Side-chain swaps in a minibinder against a bacterial PIN domain-containing protein

The site on this bacterial PIN domain-containing protein posed a problem of mixed chemistry. A small nonpolar patch lay among acidic and basic side chains, so a binder had to cover hydrophobic surface while accommodating charges of both signs. All structures and outcomes here were computed, and none was measured.

Target sequence: MTRYVVDAGVVLRLAAEGVVVGGDDELLAPTLVRSQTLSLLHEAVQRGDLTAGEGRERLTAVNAVLQRTRLLGDAVLRRTAWDLATRLGWASTYDAEYLALTRLQGDAFVTLDPELARRAADEVTTAPYEALG

Starting binder: GRLLPGETEEEHKRRLDQNHLERSKRYLNAWFELMEDAIEAKRAGKGPLTEQELREAGEDVEYSLREMKRIHPEEGEEYRRRVEETERRYQ

Computed backbone of the complex, before any changes:
């Protein structure tokens, strides 16, 4: 049983590809991921990458992935993310929430953003997207 | 869920359990720090944690204590006593 922390990009890709995470493995994410996936989908529709209908269908798939994901959004996570972002000199706490969750309850962090993956590897264990399928 | 090269299933389980124990301790230690600040804020007449914030954290506190008890019972019982004392001090 491996607990993977996944960011919004990974959730979107799992939804798009219909990937069901295997076996005893679990997905984790901060509750922030709900707002981030919603915004990214809406932006994709506004750019014309998806029709409005395709966007609604994808949102349904994203919600299904999130229903199988354990979400954390308590004061412990927020405090840990604040302290981590401060130590690393990051202006925003959003990426720090994912790293904080990995430290607090996860085994590995998965992201499709190679810059974030590189920066995260100094702080937490990371895994490639292919580990999820 | 994946074995490392050369790892037996028993070694894999021990490694995952050790990781879970360490993560549970990190969460609880972070919770203790949060609660110490909350206790001091309450004594100073500042806003304490909301009922929802306490309830939300309480679920993950209990989850962490159960994992610790499963993996290392004596340490898990020690952490439970510390959690209970901290909750009393906040009241």
């Amino acid at each position: 049983m491996t607990r993977y922390v996944v960011d919004a990009g990974v959730v979107l890709r799992l939804a798009a590809e219909g990937v069901v995470v295997g076996g005893d493995d679990e997905l984790l994410a901060p509750t922030l991921v709900r707002s981030q996936t919603l915004s990214l989908l809406h932006e994709a529709v506004q750019r014309g990458d998806l029709t409005a209908g395709e966007g609604r269908e994808r949102l349904t798939a994203v919600n299904a992935v999130l229903q199988r994901t354990r979400l954390l959004g308590d004061a412990v996570l927020r405090r840990t993310a604040w302290d981590l972002a401060t130590r690393l000199g990051w202006a925003s706490t959003y990426d720090a929430e994912y790293l904080a969750l990995t430290r607090l309850q996860g085994d590995a962090f998965v992201t499709l953003d190679p810059e974030l993956a590189r920066r995260a590897a100094d702080e937490v264990t990371t895994a490639p997207y292919e580990a999820l399928g | 869920g994946r074995l490392l090269p050369g790892e037996t299933e028993e070694e894999h389980k021990r490694r995952l359990d050790q990781n879970h124990l360490e993560r549970s301790k990190r969460y609880l230690n972070a919770w203790f720090e949060l609660m110490e600040d909350a206790i001091e804020a309450k004594r100073a007449g500042k806003g304490p944690l909301t009922e929802q914030e306490l309830r939300e954290a309480g679920e993950d506190v209990e989850y962490s204590l159960r994992e610790m008890k499963r993996i290392h019972p004596e340490e898990g019982e020690e952490y439970r006593r510390r959690v209970e004392e901290t909750e009393r001090r906040y009241q």

The 91-residue minibinder met the target mainly through two helices. A script chose the swaps and made each set on the running best, initially the starting design.

Round 1. The swaps were Tyr27Phe + Glu33Asp + Leu34Asn. In the binder's first helix, Tyr27 hydrogen-bonded to target Asp74 and rested against Val76 and Leu104, Glu33 grazed target Arg79, and Leu34 covered target Ala75, Val76 and Arg79. Binding was expected to decrease sharply relative to the running best. The variant could not be placed reliably on the target. Losing both a hydroxyl and a hydrophobic contact was a plausible cause.

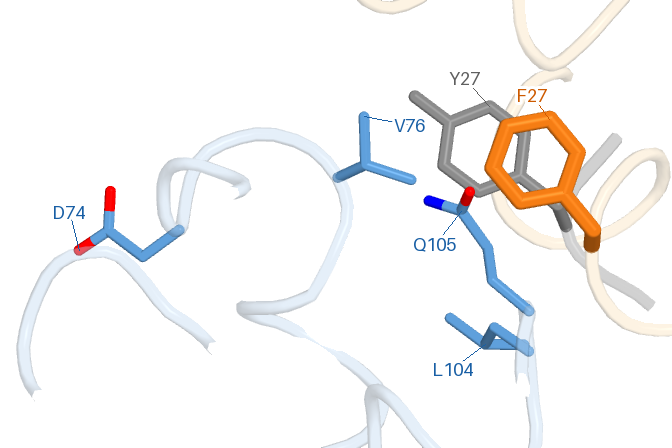
Tyr27Phe with target Asp74, Val76, Leu104 and Gln105, with the old side chain gray, the new one orange and target residues blue. Dashes in these pictures mark polar contacts in a single prediction; a bond that most other predictions lack is treated as absent in the text.

Round 2. The swaps were Arg2Met + Leu16Ile + Leu34Met. Binder Arg2 hydrogen-bonded to the backbone of target Glu130, Leu16 touched target Met1, and Leu34 lay over target Ala75, Val76 and Arg79. This binder was predicted to bind about as strongly as the running best and was not kept. Met2 left the target, while Ile16 and Met34 retained their partners, suggesting that similar nonpolar side chains could serve at those positions.

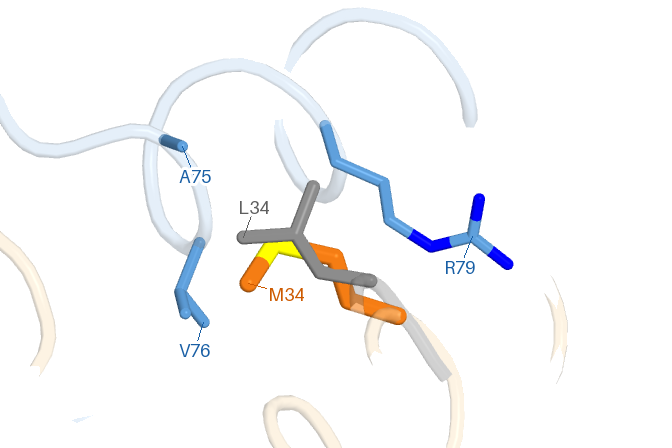
Leu34Met with target Ala75, Val76 and Arg79.

Round 3. Asn19Phe + Arg23Asn altered the first helix. Binder Asn19 brushed target Asp107, while Arg23 hydrogen-bonded to the backbone of target Thr102 and Gly106. Predicted affinity held steady, leaving the running best unchanged. Phe19 leaned on target Asp107, and Asn23 kept the Gly106 bond while touching Leu104 and Gln105. A shorter polar residue apparently sufficed there.

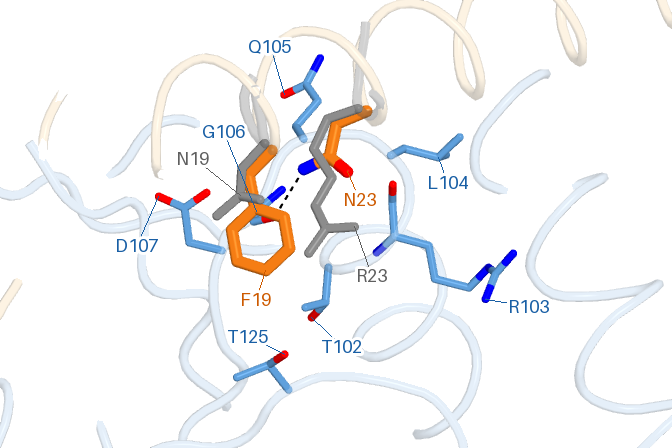
Arg23Asn + Asn19Phe with target Thr102, Arg103, Leu104, Gln105, Gly106, Asp107 and Thr125.

Round 4. Arg2Glu + Glu33Asp replaced the binder's link to the backbone of target Glu130 and a residue just within reach of target Arg79. Binding was expected to stay level, and the swaps were set aside. Glu2 found no lasting partner, and Asp33 remained marginal. Tolerance of a charge reversal suggested that Arg2 contributed little.

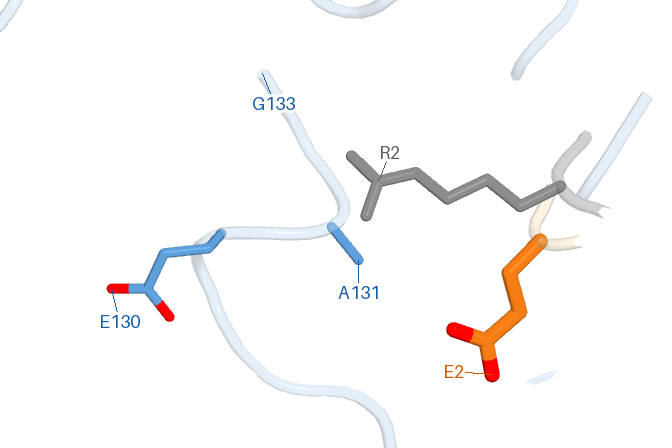
Arg2Glu with target Glu130, Ala131 and Gly133.

Round 5. The swaps were Tyr27Thr + Glu53Asp + Glu56Gln. Binder Tyr27 spanned target Asp74, Val76 and Leu104. In the second helix, Glu53 formed a salt bridge with target Arg78, and Glu56 skimmed target Gly73 and Asp74. This binder was predicted to bind far more weakly than the running best, and no dependable binding mode emerged. Threonine was probably too short to replace the ring, although its effect was not isolated.

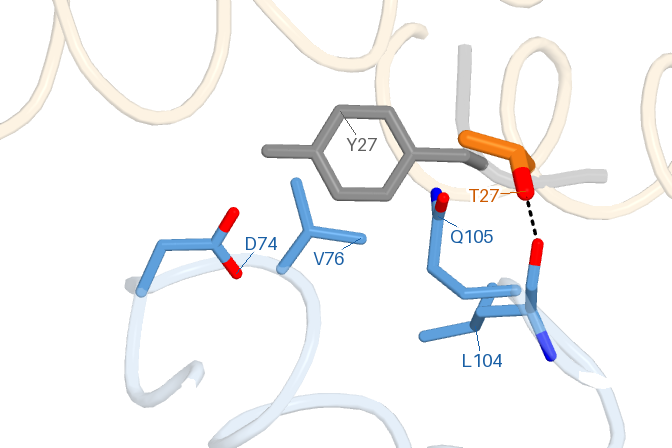
Tyr27Thr with target Asp74, Val76, Leu104 and Gln105.

Round 6. Pro48Leu + Asp60Asn changed a binder loop residue with no lasting target contact and a second-helix residue that touched target Leu72 close to Asp74. Predicted affinity rose greatly, and the variant became the running best. Asn60 stayed against target Leu72 and hydrogen-bonded to Arg70 and Asp74, while Leu48 remained off the interface. The amide probably turned repulsion between carboxylates into a hydrogen bond, though a contribution from the loop could not be excluded.

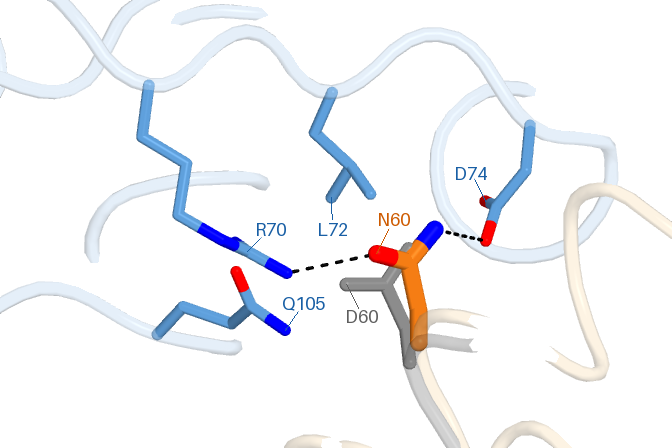
Asp60Asn with target Arg70, Leu72, Asp74 and Gln105.

Round 7. The swaps were His12Arg + Glu53Asp + Ala57Leu. Binder His12 had no regular partner, Glu53 paired with target Arg78, and Ala57 only just reached target Asp74 and Val76. Binding was expected to increase, and all three were carried forward. Arg12 formed a salt bridge with target Asp24, Asp53 preserved the Arg78 pair, and Leu57 settled against target Asp74, Ala75 and Val76. Fuller coverage of the nonpolar patch and the added ion pair could each have helped.

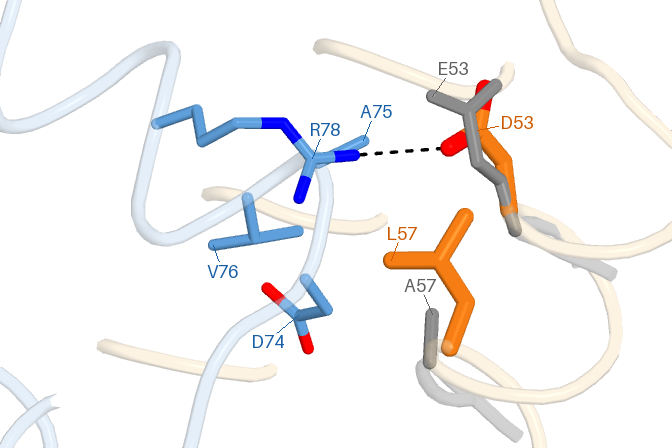
Ala57Leu + Glu53Asp with target Asp74, Ala75, Val76 and Arg78.

Round 8. Tyr63Glu was made alone, in the second helix, where the tyrosine hydrogen-bonded to target Arg3 and Arg70. This binder was predicted to bind more strongly and became the running best. Glu63 formed salt bridges with both arginines, and a carboxylate probably suited this basic corner better than a neutral hydroxyl. Binder Arg23 also shifted, pairing with target Asp107 but approaching the like-charged Arg3.

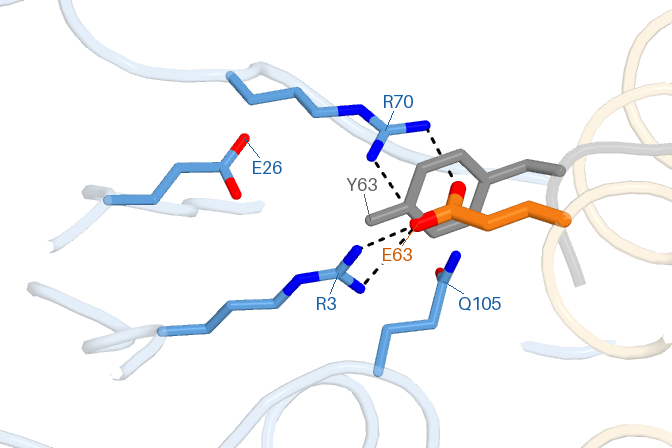
Tyr63Glu with target Arg3, Glu26, Arg70 and Gln105.

Round 9. The swaps were Arg23Pro + Leu34Met. Binder Arg23 paired with target Asp107 beside Arg3 and Gln105, and Leu34 covered target Ala75 and Val76. Predicted affinity fell, so neither was kept. Pro23 touched target Leu104 and Gln105 without the salt bridge, while Met34 extended to target Arg79. Methionine had been tolerated in round 2, so suspicion fell on proline, which lacks the backbone NH that a helix normally uses.

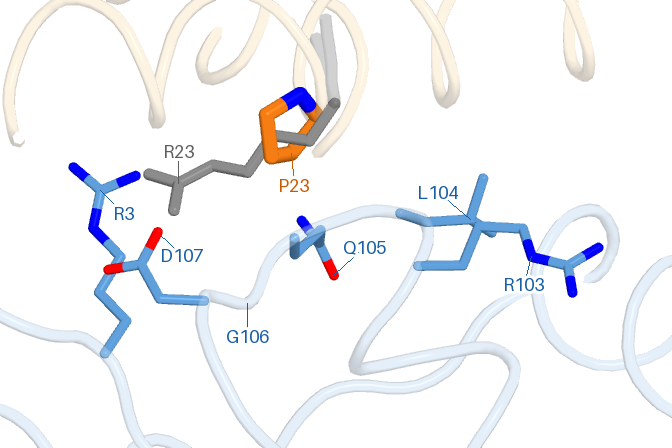
Arg23Pro with target Arg3, Arg103, Leu104, Gln105, Gly106 and Asp107.

Round 10. Leu49Phe + Asn60Tyr replaced a binder loop residue grazing target Ala75 and the amide now bonded to target Asp74 and Gln105. Binding was expected to decrease sharply relative to the running best. Phe49 remained peripheral. Tyr60 lay against target Leu72 and Asp74 and bonded to the Gly73 backbone, but lost the asparagine's hydrogen bonds. The ring was probably too bulky to reproduce them.

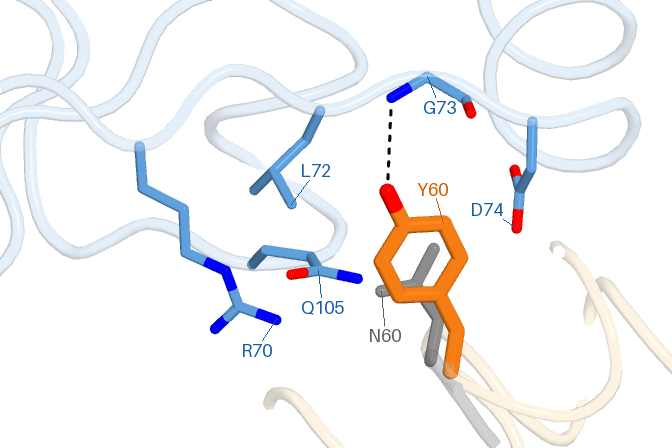
Asn60Tyr with target Arg70, Leu72, Gly73, Asp74 and Gln105.

Round 11. The swaps were Tyr27Phe + Trp31Val. Both binder rings touched target Val76, and Tyr27 also contacted Leu104 and hydrogen-bonded to Asp74. This binder was predicted to bind more weakly than the running best. Phe27 and Val31 still reached target Val76, but the bond to Asp74 was gone. Either the missing hydroxyl or the smaller side chain at position 31 could have been responsible.

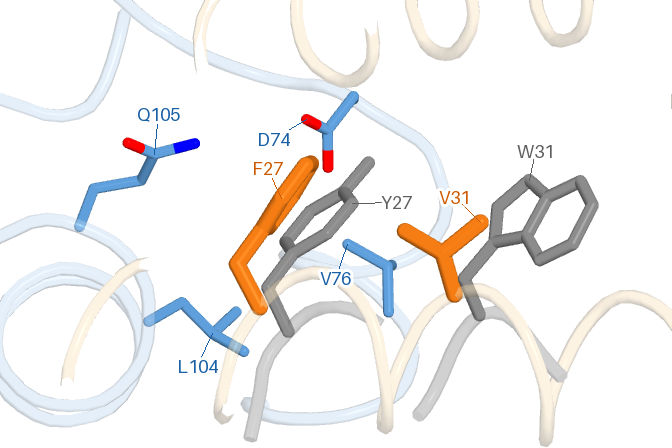
Tyr27Phe + Trp31Val with target Asp74, Val76, Leu104 and Gln105.

Round 12. Tyr27Glu + Glu63Ala removed the binder's ring over target Asp74, Val76 and Leu104 and its salt bridges to target Arg3 and Arg70. Predicted affinity fell steeply, and the swaps were dropped. Glu27 hydrogen-bonded to target Gln105 but sat near the acidic Asp74, while Ala63 had no partner. Repulsion, lost packing and lost ion pairs probably acted together.

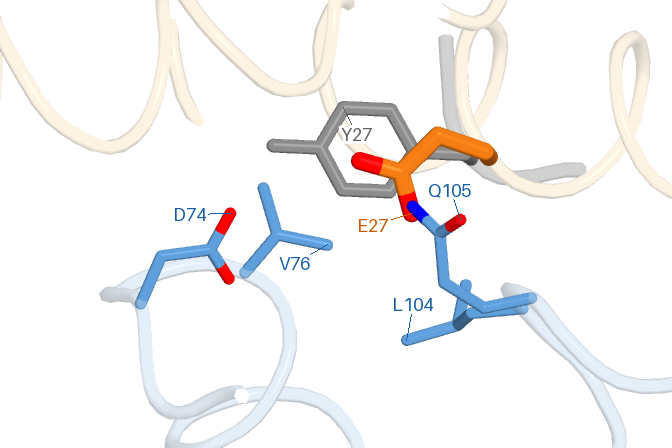
Tyr27Glu with target Asp74, Val76, Leu104 and Gln105.

Round 13. The swaps were Asp37Glu + Glu56Arg + Asn60Gln. Binder Asp37 paired with target Arg79, Glu56 rested on target Asp74, and Asn60 bonded to target Asp74 and Gln105. Binding was expected to decrease relative to the running best. Glu37 kept its salt bridge, but Arg56 made only glancing contact and Gln60 bonded to Gln105 alone. The longer amide may have been poorly placed for target Asp74.

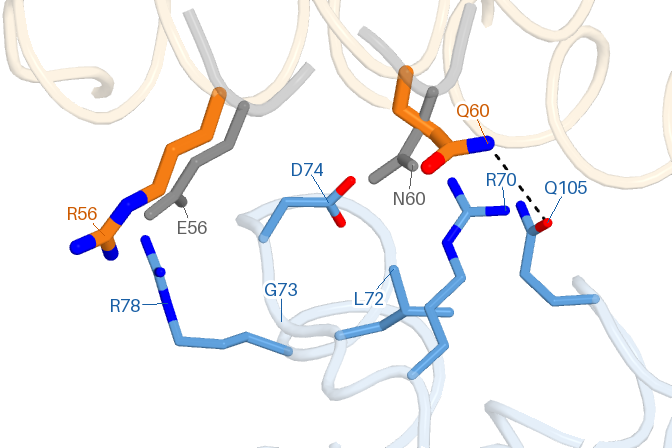
Asn60Gln + Glu56Arg with target Arg70, Leu72, Gly73, Asp74, Arg78 and Gln105.

Round 14. The swaps were Tyr27His + Asp37Gln + Asp53Leu. Binder Tyr27 bonded to target Asp74 over Val76 and Leu104, while Asp37 and Asp53 paired with target Arg79 and Arg78, respectively. This binder was predicted to bind more weakly than the running best. His27 touched only target Leu104 and Gln105, Gln37 formed a neutral hydrogen bond to Arg79, and Leu53 disengaged. Each swap gave up an interaction, so any could have contributed.

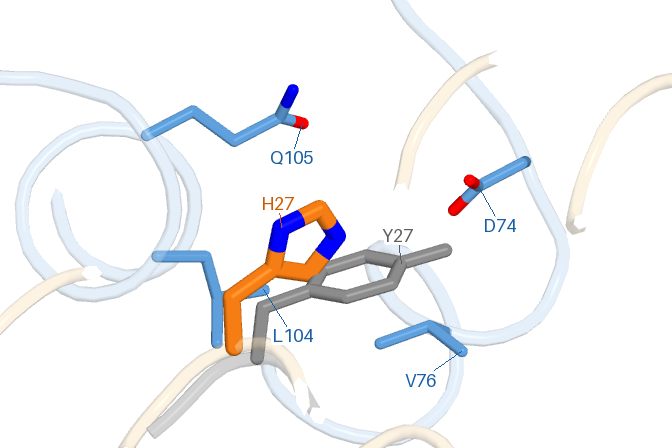
Tyr27His with target Asp74, Val76, Leu104 and Gln105.

Round 15. The swaps were Gly1Gln + Leu34Trp + Asp37Tyr. The backbone of binder Gly1 bonded to target Thr2, Leu34 covered target Ala75 and Val76, and Asp37 paired with target Arg79. Predicted affinity fell, and the running best stood. Gln1 merely brushed Thr2, Trp34 reached no new partners, and Tyr37 lost contact. The extra bulk apparently did not compensate for the missing polar bonds.

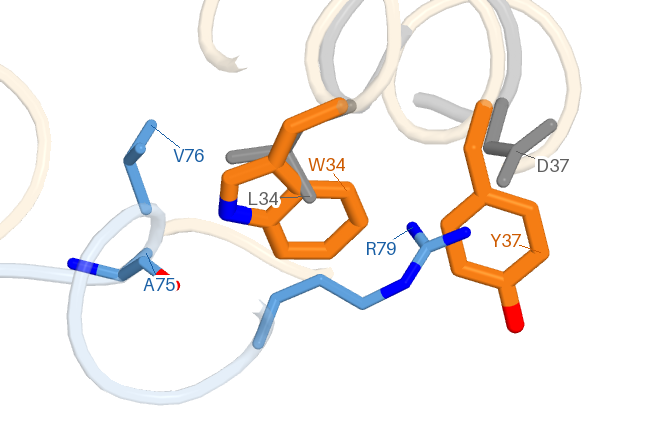
Leu34Trp + Asp37Tyr with target Ala75, Val76 and Arg79.

Round 16. The swaps were Arg2Gln + Glu33Gln + Glu63Val. Binder Arg2 and Glu33 grazed target Ala131 and Arg79, respectively, and Glu63 bridged target Arg3 and Arg70. Binding was expected to decrease relative to the running best. Gln2 and Gln33 made little or no contact, and Val63 scarcely reached Arg70. Losing the Glu63 salt bridges was the likeliest cause, even though binder Glu67 took over the pairing with target Arg3.

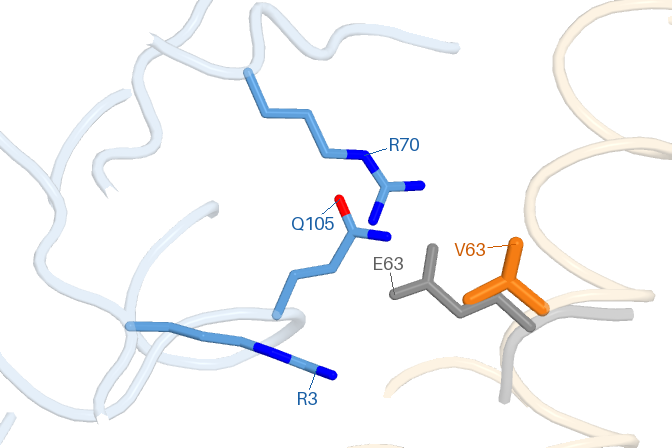
Glu63Val with target Arg3, Arg70 and Gln105.

Round 17. The swaps were Asn29Asp + Glu56Gln + Glu62Lys. Of these binder residues, only Glu56 had a regular partner, target Asp74. This binder was predicted to bind about as strongly as the running best and was not adopted. Gln56 skimmed target Gly73 and Asp74, and the other two stayed clear of the target. Charge at these positions seemed to matter little.

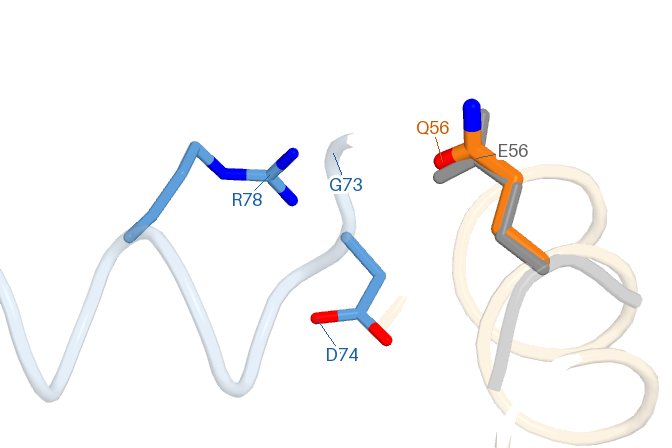
Glu56Gln with target Gly73, Asp74 and Arg78.

Round 18. The swaps were Arg23Ser + Glu67Gln. Binder Arg23 paired with target Asp107 but lay against the like-charged Arg3, and Glu67 had no lasting contact. Predicted affinity rose, giving a new running best. Ser23 hydrogen-bonded to target Arg3 and touched Leu104, while Gln67 remained unengaged. Binder Asn19 gained bonds to target Asp107 and the Gly106 backbone, and binder His20 bonded to target Arg3. Relief of repulsion and crowding may have allowed this network to form, apparently outweighing the accompanying loss of the Glu63 salt bridges.

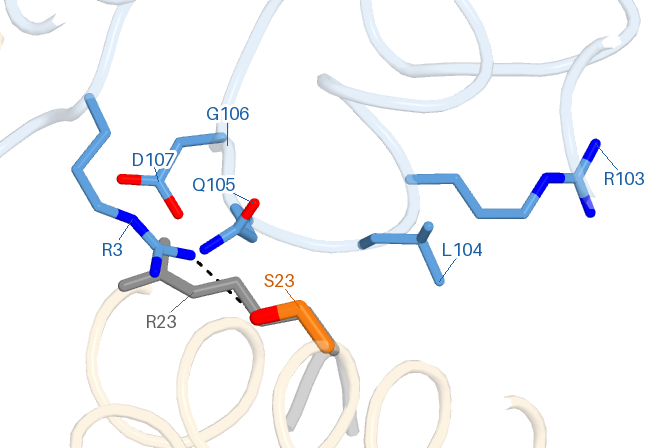
Arg23Ser with target Arg3, Arg103, Leu104, Gln105, Gly106 and Asp107.

Round 19. The swaps were Arg12Tyr + Leu57Lys. Binder Arg12 now only brushed target Thr2, while Leu57 covered target Asp74, Ala75 and Val76. Binding was expected to decrease sharply, and both were discarded. Tyr12 hydrogen-bonded to Thr2, but binder Gly1 lost its bonds to target Thr2 and Asp25, and Lys57 scarcely reached Ala75. A charged side chain was probably a poor cover for the nonpolar patch, though the disturbed N-terminus may also have mattered.

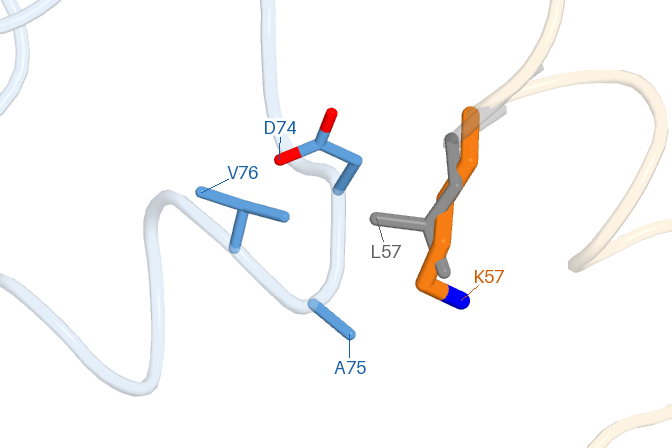
Leu57Lys with target Asp74, Ala75 and Val76.

The best design overall came from round 18 and carried His12Arg + Arg23Ser + Pro48Leu + Glu53Asp + Ala57Leu + Asp60Asn + Tyr63Glu + Glu67Gln. It was predicted to bind far more strongly than the starting design, with a confidently modelled interface.

Final binder: GRLLPGETEEERKRRLDQNHLESSKRYLNAWFELMEDAIEAKRAGKGLLTEQDLRELGENVEESLRQMKRIHPEEGEEYRRRVEETERRYQ

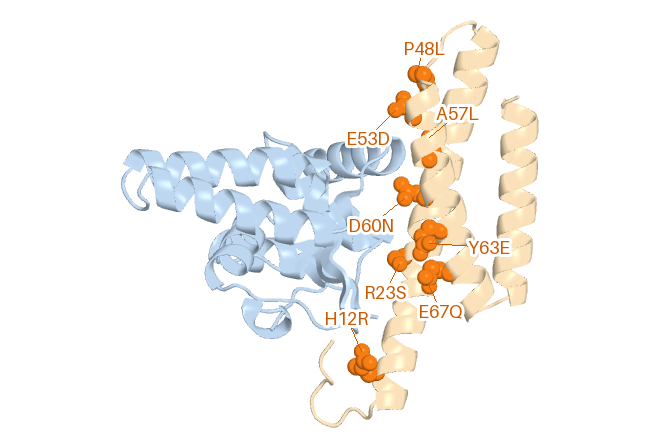
The final complex, with the target pale blue, the binder pale orange and side chains that differ from the start as orange spheres.

The predictions favored hydrophobic cover for target Ala75, Val76 and Leu104, supplied by binder Tyr27, Trp31, Leu34 and Leu57. Beside this patch, they favored neutral hydrogen-bond donors for target Asp74, namely binder Tyr27 and Asn60. Every variant that replaced either fared worse, although always in combination with other swaps.

At the rim, the predictions favored acids at binder positions 37 and 53, facing target Arg79 and Arg78. Near target Arg3 and Asp107, they favored a small polar residue at binder position 23, supported by Asn19 and His20. Glutamate at binder position 63 was the only gain isolated by a single swap, though its salt bridges did not persist in the final model. The choices to avoid were an acid at binder position 27 or 60, a larger side chain than asparagine at 60, lysine at 57 and proline at 23.